Designing a minibinder against a DUF4398 domain-containing protein from Nitrospiraceae

The surface that the binder covers on this target is mostly helical, with leucine, valine and methionine side chains lying among charged and polar ones. The binder has 67 residues and three helices.

Target sequence: MSQSVKRAQRNSHTGIYTVLCVWSFLMAGCQEPPIHQLQEARQAVEKAKREGAYTYAPDLYSLAESELTVGEEEFYNQSRKIFWARDYSMATRLMMLAQTDAHQALALAQDEKQKSSM

Starting binder: DEESEETKKYIIERLFEIAQMIIEYSDDDGDGIEIVDRLEEKIENFKDEELAKLAKKFLKKFKKMLK

The two are predicted to dock like this:
């Protein structure tokens, strides 16, 4: 009995194991899925579409939509993994690029519409 | 065609940025090549045919580098 307990503690790793376990839980709990970024990127792409970006900035809009779609797929791929293996950084970055490029496509579409109304 | 040369340059520079992201964040194979495959599919529908050809050529070369 005490030999098994003593062997588990003989390396003086009991405190280290406790810290590593707690640290691992904290690390896993700090990696939140990028739901907010996904919603913002979706909203940006949808707004650009509503404002006619596929007409006034078709290839930039297509790039933004592609970045969003691929980002969503990568998010899904990571969410299927066990929680300590997940890494959402690529999905998040693609969603950020999708939002940025959708905003640019929106700006181009609005500029073209403004010129037409003058 | 309808987009300025400035916008076309912007698109190509973004693809370079995505390629660098894939190199930096890809733990290994699989995910990086799959992302490039998906991007190749999406850019086939670009309206500007010269831009689509250039983007596809870049992605094909980049995918070979990931092998």
């Amino acid at each position: 009995m005490s030999q098994s307990v003593k062997r588990a503690q003989r390396n003086s790793h009991t405190g280290i194991y406790t810290v590593l376990c707690v640290w691992s839980f904290l690390m896993a709990g700090c990696q939140e899925p990028p739901i907010h970024q996904l919603q913002e990127a979706r909203q940006a792409v949808e707004k650009a579409k509503r404002e006619g970006a596929y007409t006034y900035a078709p290839d930039l809009y297509s790039l933004a939509e592609s970045e969003l779609t691929v980002g969503e797929e990568e998010f899904y791929n990571q969410s299927r993994k066990i929680f300590w293996a997940r890494d959402y950084s690529m999905a998040t970055r693609l969603m950020m690029l999708a939002q940025t490029d959708a905003h640019q496509a929106l700006a181009l579409a609005q500029d073209e519409k403004q010129k037409s109304s003058m | 065609d309808e987009e300025s040369e400035e916008t076309k340059k912007y698109i190509i520079e973004r693809l370079f940025e995505i390629a660098q992201m894939i190199i930096e964040y890809s733990d290994d194979d699989g995910d990086g090549i799959e992302i490039v495959d998906r991007l190749e599919e999406k850019i086939e529908n670009f309206k500007d045919e010269e831009l689509a050809k250039l983007a596809k050529k870049f992605l094909k070369k980049f995918k070979k580098m990931l092998k």

All structures and outcomes here come from a predictive model rather than from measurement, and real binding may differ. Each variant is made from the working design, the best so far, and compared with it. Replacements are always in the binder.

1. Y to F at position 10, R to S at position 14 and L to W at position 15 are together predicted to weaken binding greatly. The binder's Y10 hydrogen-bonds to the target's D101, and its R14 forms a salt bridge with the same residue. Neither new side chain can keep these bonds, and the variant cannot be placed reliably on the target. Losing both partners of D101 is a plausible cause, though the bulky tryptophan may also contribute.

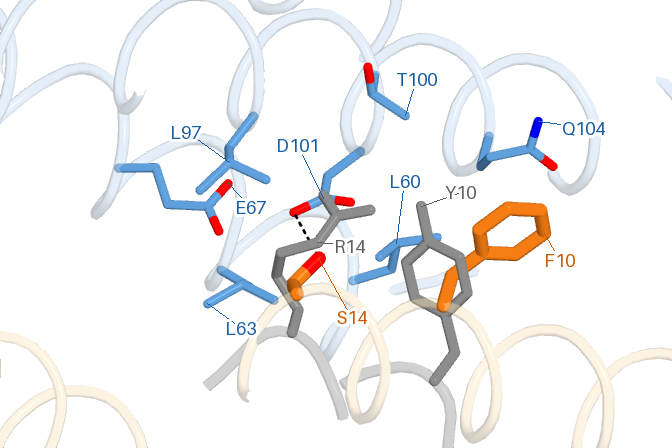
R to S at position 14 and Y to F at position 10 near the target's L60, L63, L97 and D101, with old side chains gray, new ones orange and target residues blue. Here and below, any dashes link polar atoms that lie close in one sampled model; only those that persist from model to model count as bonds in the text.

2. E to I at position 2, Y to H at position 25 and F to G at position 46 come out far behind in the prediction. Position 2 has no lasting contact either way. Histidine keeps the tyrosine's contact with the target's M90 and adds a hydrogen bond to its S89. Glycine gives up the phenylalanine's packing against the target's D59 and S62, and the binder shifts. A more flexible loop at position 46 may be part of the cost.

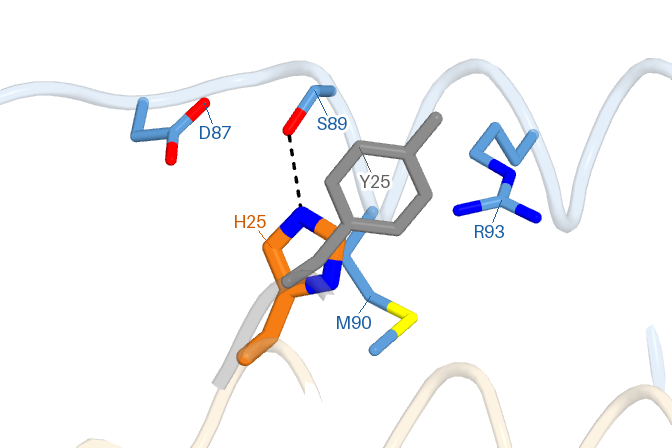
Y to H at position 25, with the target's D87, S89, M90 and R93.

3. E to M at position 3, R to K at position 38 and F to L at position 46 are predicted to be harmless, with no clear gain. Methionine loses the glutamate's hydrogen bonds to the target's backbone but removes a like charge beside its D59. Positions 38 and 46 lose their contacts as the binder moves. New salt bridges, from the binder's R14 and E24 to the target's E67 and R93 respectively, may compensate. The starting sequence remains the working design.

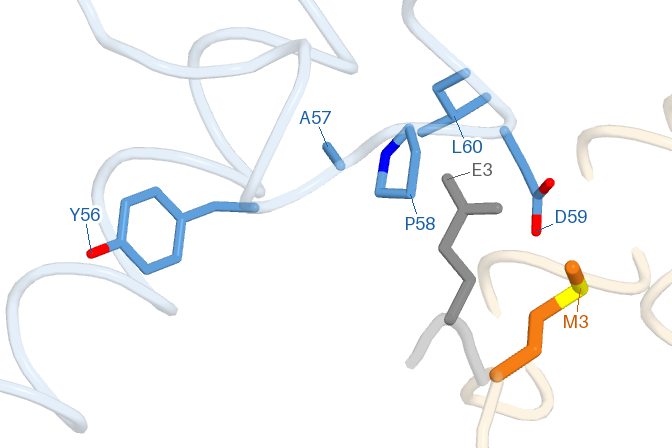
E to M at position 3, with the target's A57, P58, D59 and L60.

4. I to K at position 11, K to S at position 42 and L to H at position 51 give a variant that is far inferior by the score. No dependable binding arrangement emerges. The binder's I11 normally lies against the target's D59, L60 and L63, and burying a charge beside two leucines is probably costly, although the other replacements cannot be excluded.

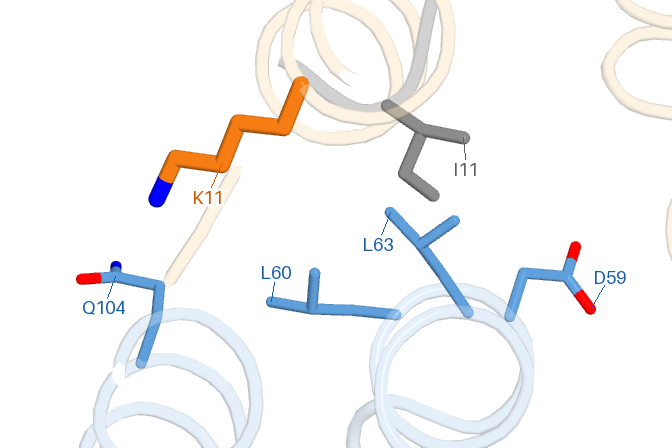
I to K at position 11, with the variant laid onto the earlier design's pose beside the target's D59, L60, L63 and Q104.

5. E to Q at position 17, M to F at position 21 and L to R at position 51 are predicted to be very harmful. Glutamine loses the salt bridge to the target's R93. Phenylalanine keeps the methionine's contacts with the target's M90 and R93 but not L97, perhaps because a rigid ring adapts less well. The arginine's new salt bridge to the target's D59 does not rescue the combination.

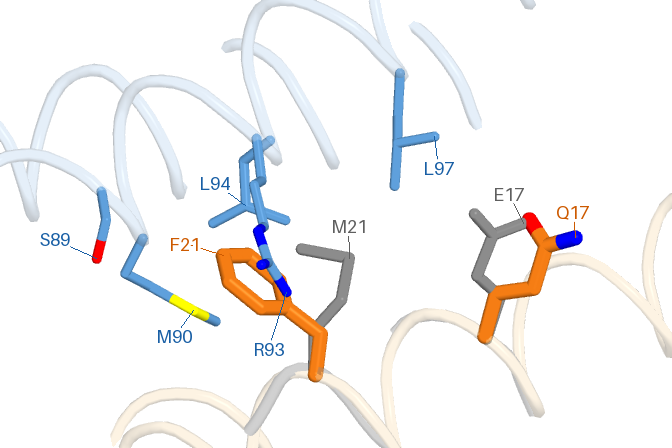
M to F at position 21 and E to Q at position 17, with the target's M90, R93, L94 and L97.

6. K to Q at position 42 leaves predicted binding about the same. Lysine rests against the target's S66 and T69, and glutamine against S66 alone. Both partners are uncharged, which may explain why the positive charge is dispensable. The replacement is not kept.

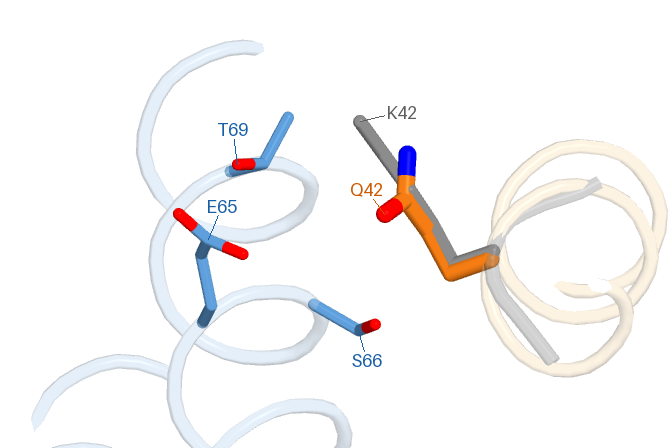
K to Q at position 42, with the target's E65, S66 and T69.

7. With D to E at position 31, I to V at position 35 and F to R at position 46, the variant falls far behind in the prediction. None of the new side chains holds a steady contact. A like-charge pairing with the target's E74 disappears, but so does the isoleucine's packing on its V70 and M90. The binder shifts, and its R38 loses the salt bridge to the target's E73. Reduced nonpolar contact may underlie the decline.

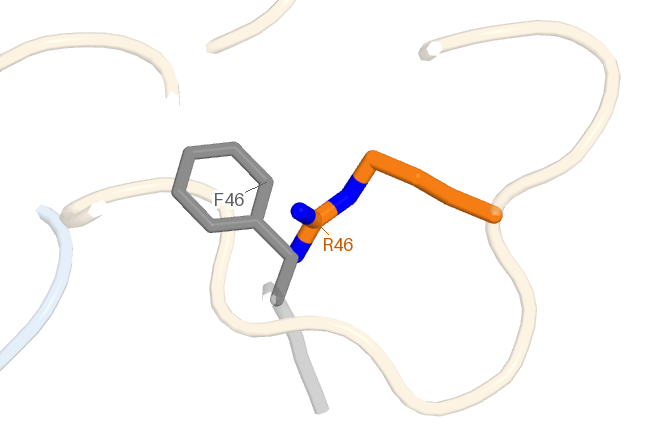
F to R at position 46, with the old binder laid onto the new pose and no target residue close enough to be drawn.

8. I to Y at position 11, E to M at position 34 and D to H at position 48 are predicted to weaken binding severely. The model finds no convincing placement. Tyrosine may be too large for the space that isoleucine fills beside the target's L60 and L63, but this variant does not separate the replacements.

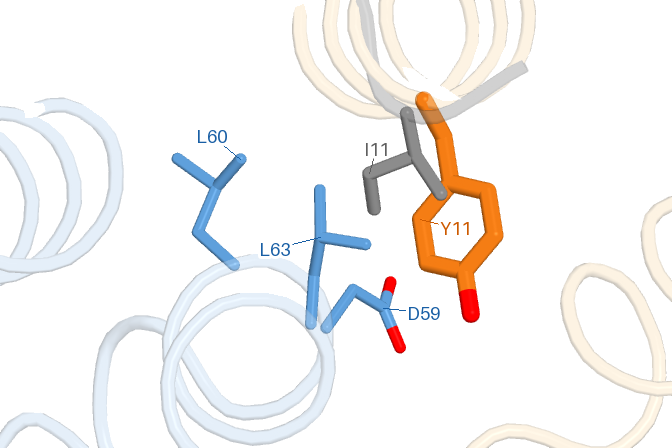
I to Y at position 11, with the target's D59, L60 and L63.

9. L to K at position 15, R to Q at position 38 and F to M at position 46 prove far inferior by the score. Lysine lies against the target's L63, which leucine only grazes, while positions 38 and 46 lose contact. The binder's I18 and M21 also leave the target's L97. Since variant 3 tolerates lost contacts at 38 and 46, this wider loosening may matter more.

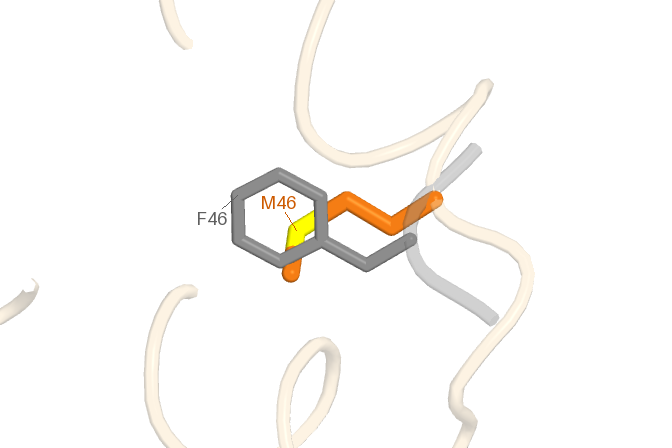
F to M at position 46, with the old binder laid onto the new pose and no target residue near enough to appear.

10. L to F at position 39 is predicted to strengthen binding. Leucine scarcely reaches the target's V70, whereas phenylalanine packs against its S66, E67, V70 and L94. The larger ring apparently fills unused space. Elsewhere, the binder's E24 gains a salt bridge to the target's R93, while the binder's I22 and I35 lose some packing. This variant becomes the working design.

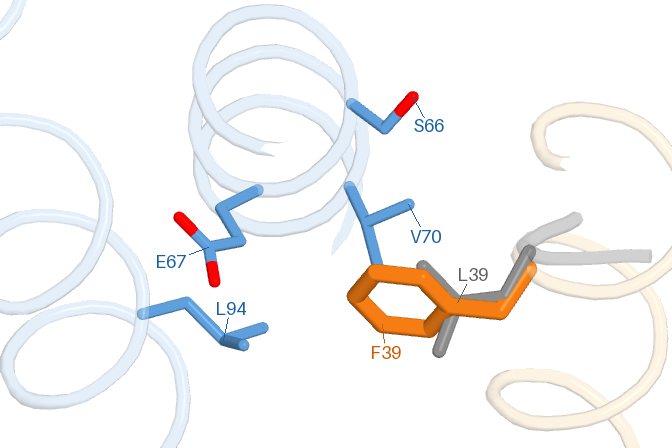
L to F at position 39, with the target's S66, E67, V70 and L94.

11. K to Q at position 42, now alongside the binder's F39, makes no appreciable difference to the prediction. Glutamine touches the target's S66 and T69 just as lysine does, again suggesting that a long polar side chain suffices. The working design keeps lysine.

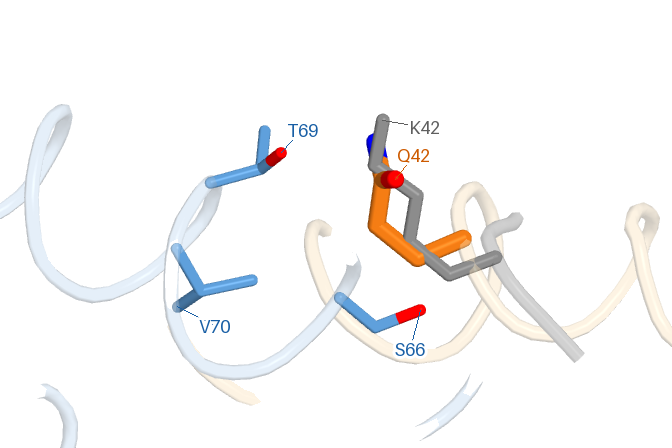
K to Q at position 42, with the target's S66, T69 and V70.

12. Y to R at position 25 comes out level in the prediction and is not adopted. In the working design, tyrosine hydrogen-bonds to the target's E74 and Q78 and lies against its M90. Arginine substitutes a salt bridge to E74 while retaining the M90 contact, apparently an even trade.

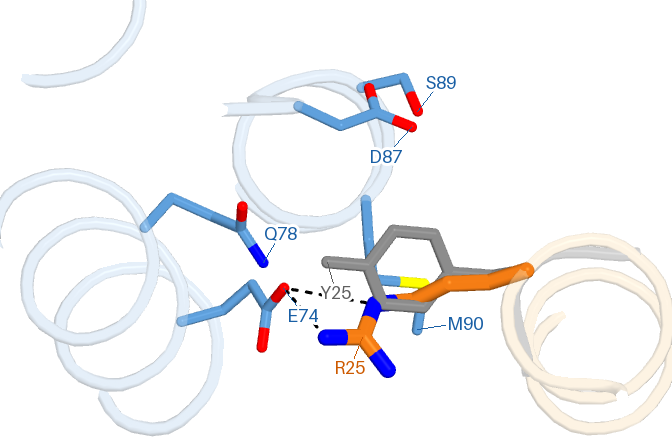
Y to R at position 25, with the target's E74, Q78 and M90.

13. K to F at position 47 is predicted to be harmful. Both side chains pack against the target's P58, and the backbone hydrogen bond to its D59 persists, so the contacts do not explain the result. Lysine may simply suit a loop near an acidic residue better.

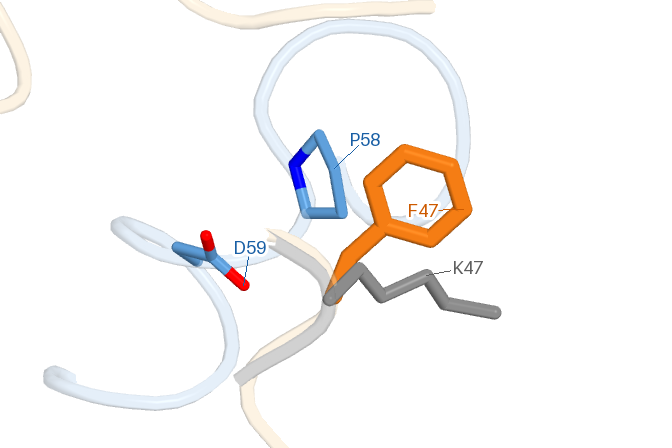
K to F at position 47, with the target's P58 and D59.

14. Y to R at position 10, K to A at position 42 and F to Q at position 46 put the variant far behind in the prediction. Its position on the target is uncertain. Arginine could in principle pair with the target's D101, but it lacks the ring that tyrosine lays against the target's L60. Packing is probably also sacrificed at 42 and 46, so no single cause stands out.

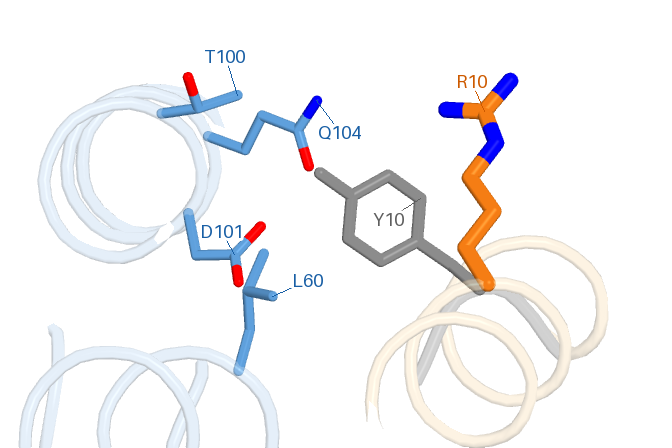
Y to R at position 10, with the target's L60, T100, D101 and Q104.

15. K to F at position 42, F to K at position 46 and K to H at position 47 are predicted to weaken binding sharply. Phenylalanine at 42 meets the target's T69 and E73 instead of S66 and T69. Lysine at 46 only brushes the target, and positions 47 and 48 lose their backbone hydrogen bonds to its D59. The binder's F39 also leaves the target's L94. The loop appears to come loose.

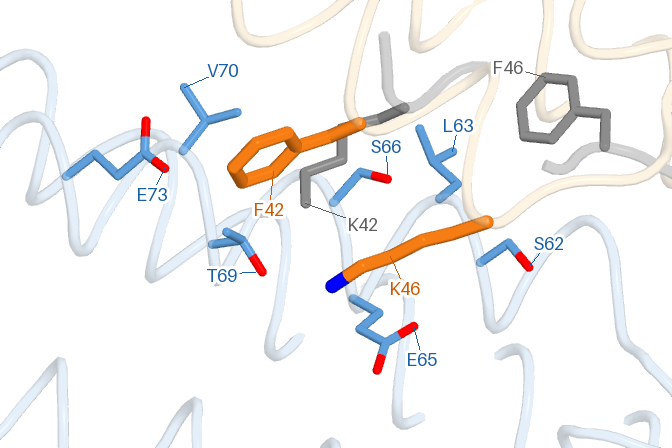
K to F at position 42 and F to K at position 46, with the target's S62, E65, S66, T69 and E73.

16. R to K at position 38 is predicted to be harmless. Lysine preserves the salt bridge to the target's E73 and also touches its V70, so either positive side chain seems adequate. With no clear gain, arginine stays.

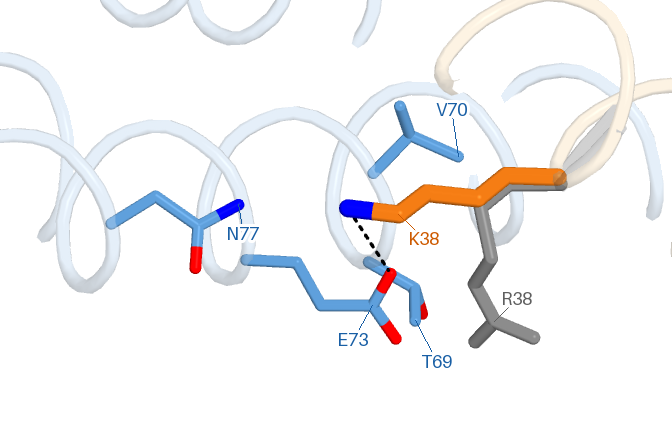
R to K at position 38, with the target's V70 and E73.

17. I to T at position 22 is about equal by the score and is not carried forward. Both side chains make only glancing contact with the target's M90, so there is probably little to lose from a smaller, more polar residue.

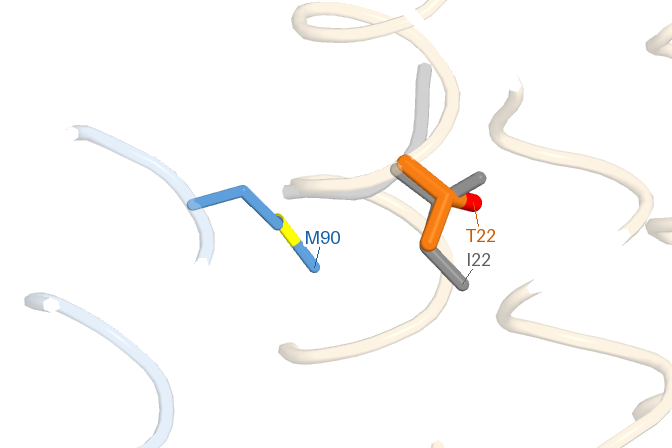
I to T at position 22, with the target's M90.

18. E to M at position 17, N to H at position 45 and D to H at position 48 come out behind in the prediction. Methionine packs more fully against the target's L97, and histidine at 48 replaces a like charge beside the target's D59 with an extra hydrogen bond. Position 45 loses only marginal contacts. These mostly favorable-looking changes do not account for the outcome.

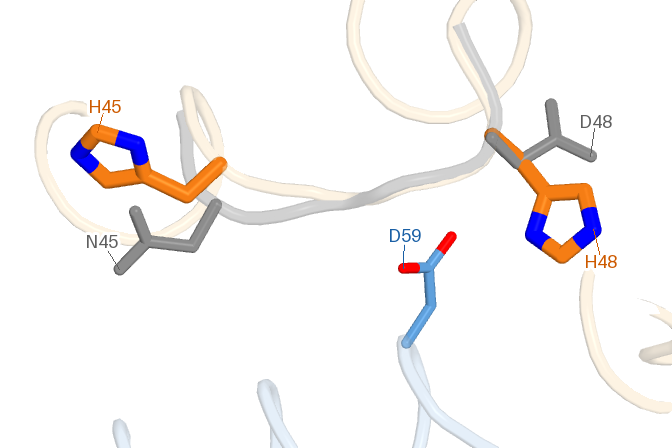
D to H at position 48 and N to H at position 45, with the target's D59.

19. E to K at position 3, Y to W at position 25 and K to Q at position 42 are together predicted to be helpful. Position 3 leaves the target's acidic D59 and forms a salt bridge with its D111, albeit near its positive K115. Tryptophan trades the tyrosine's hydrogen bonds for packing against the target's D87, and keeps the contact with its M90. The binder's R14 gains a salt bridge to the target's E67. Glutamine at 42 is neutral alone, so the benefit probably comes from position 3, position 25 or both. All three replacements enter the working design.

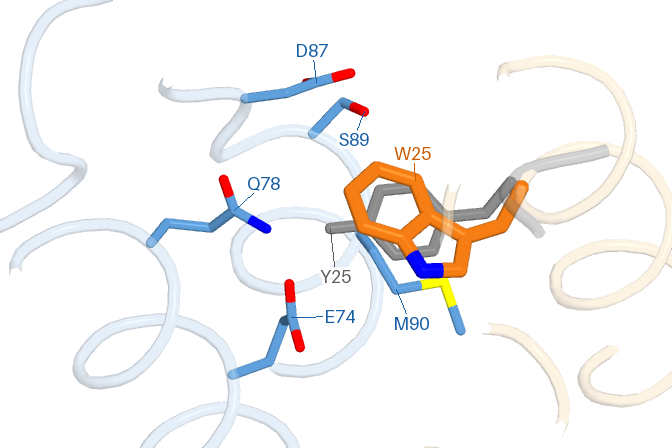
Y to W at position 25, with the target's E74, Q78, D87 and M90.

Variant 19 is the best design overall, with a confidently predicted interface. It carries K3, W25, F39 and Q42 in place of the starting residues.

Final binder: DEKSEETKKYIIERLFEIAQMIIEWSDDDGDGIEIVDRFEEQIENFKDEELAKLAKKFLKKFKKMLK

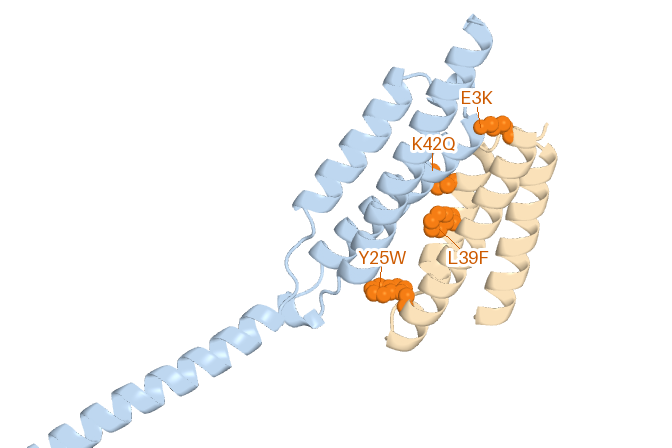
The final complex, with the target pale blue, the binder pale orange and the side chains that differ from the start as orange spheres.

For this target, the predictions favor nonpolar packing bordered by complementary charges. The clearest evidence is for phenylalanine at binder position 39, against the target's V70 and L94. The binder's I11, I18, M21 and I35 cover the target's L60, L63, V70, M90 and L97, while the binder's Y10 and R14 both engage the target's D101. These are worth retaining, although I18 is untested and the others are replaced only in combinations.

Around this core, the predictions favor a positive residue at binder position 38 facing the target's E73, and accept lysine or glutamine at 42. The best design also has lysine at 3 near the target's D111, glutamate at 24 paired with its R93, and a large side chain at 25 over its M90. In the binder's loop, K47 is preferred to phenylalanine, and the backbone at 47 and 48 bonds to the target's D59.

The predictions argue against combinations that put a charged or bulky residue at binder position 11, remove both partners of the target's D101, or place glycine or a polar residue at binder position 46. An added salt bridge or hydrogen bond is no guarantee of better predicted binding.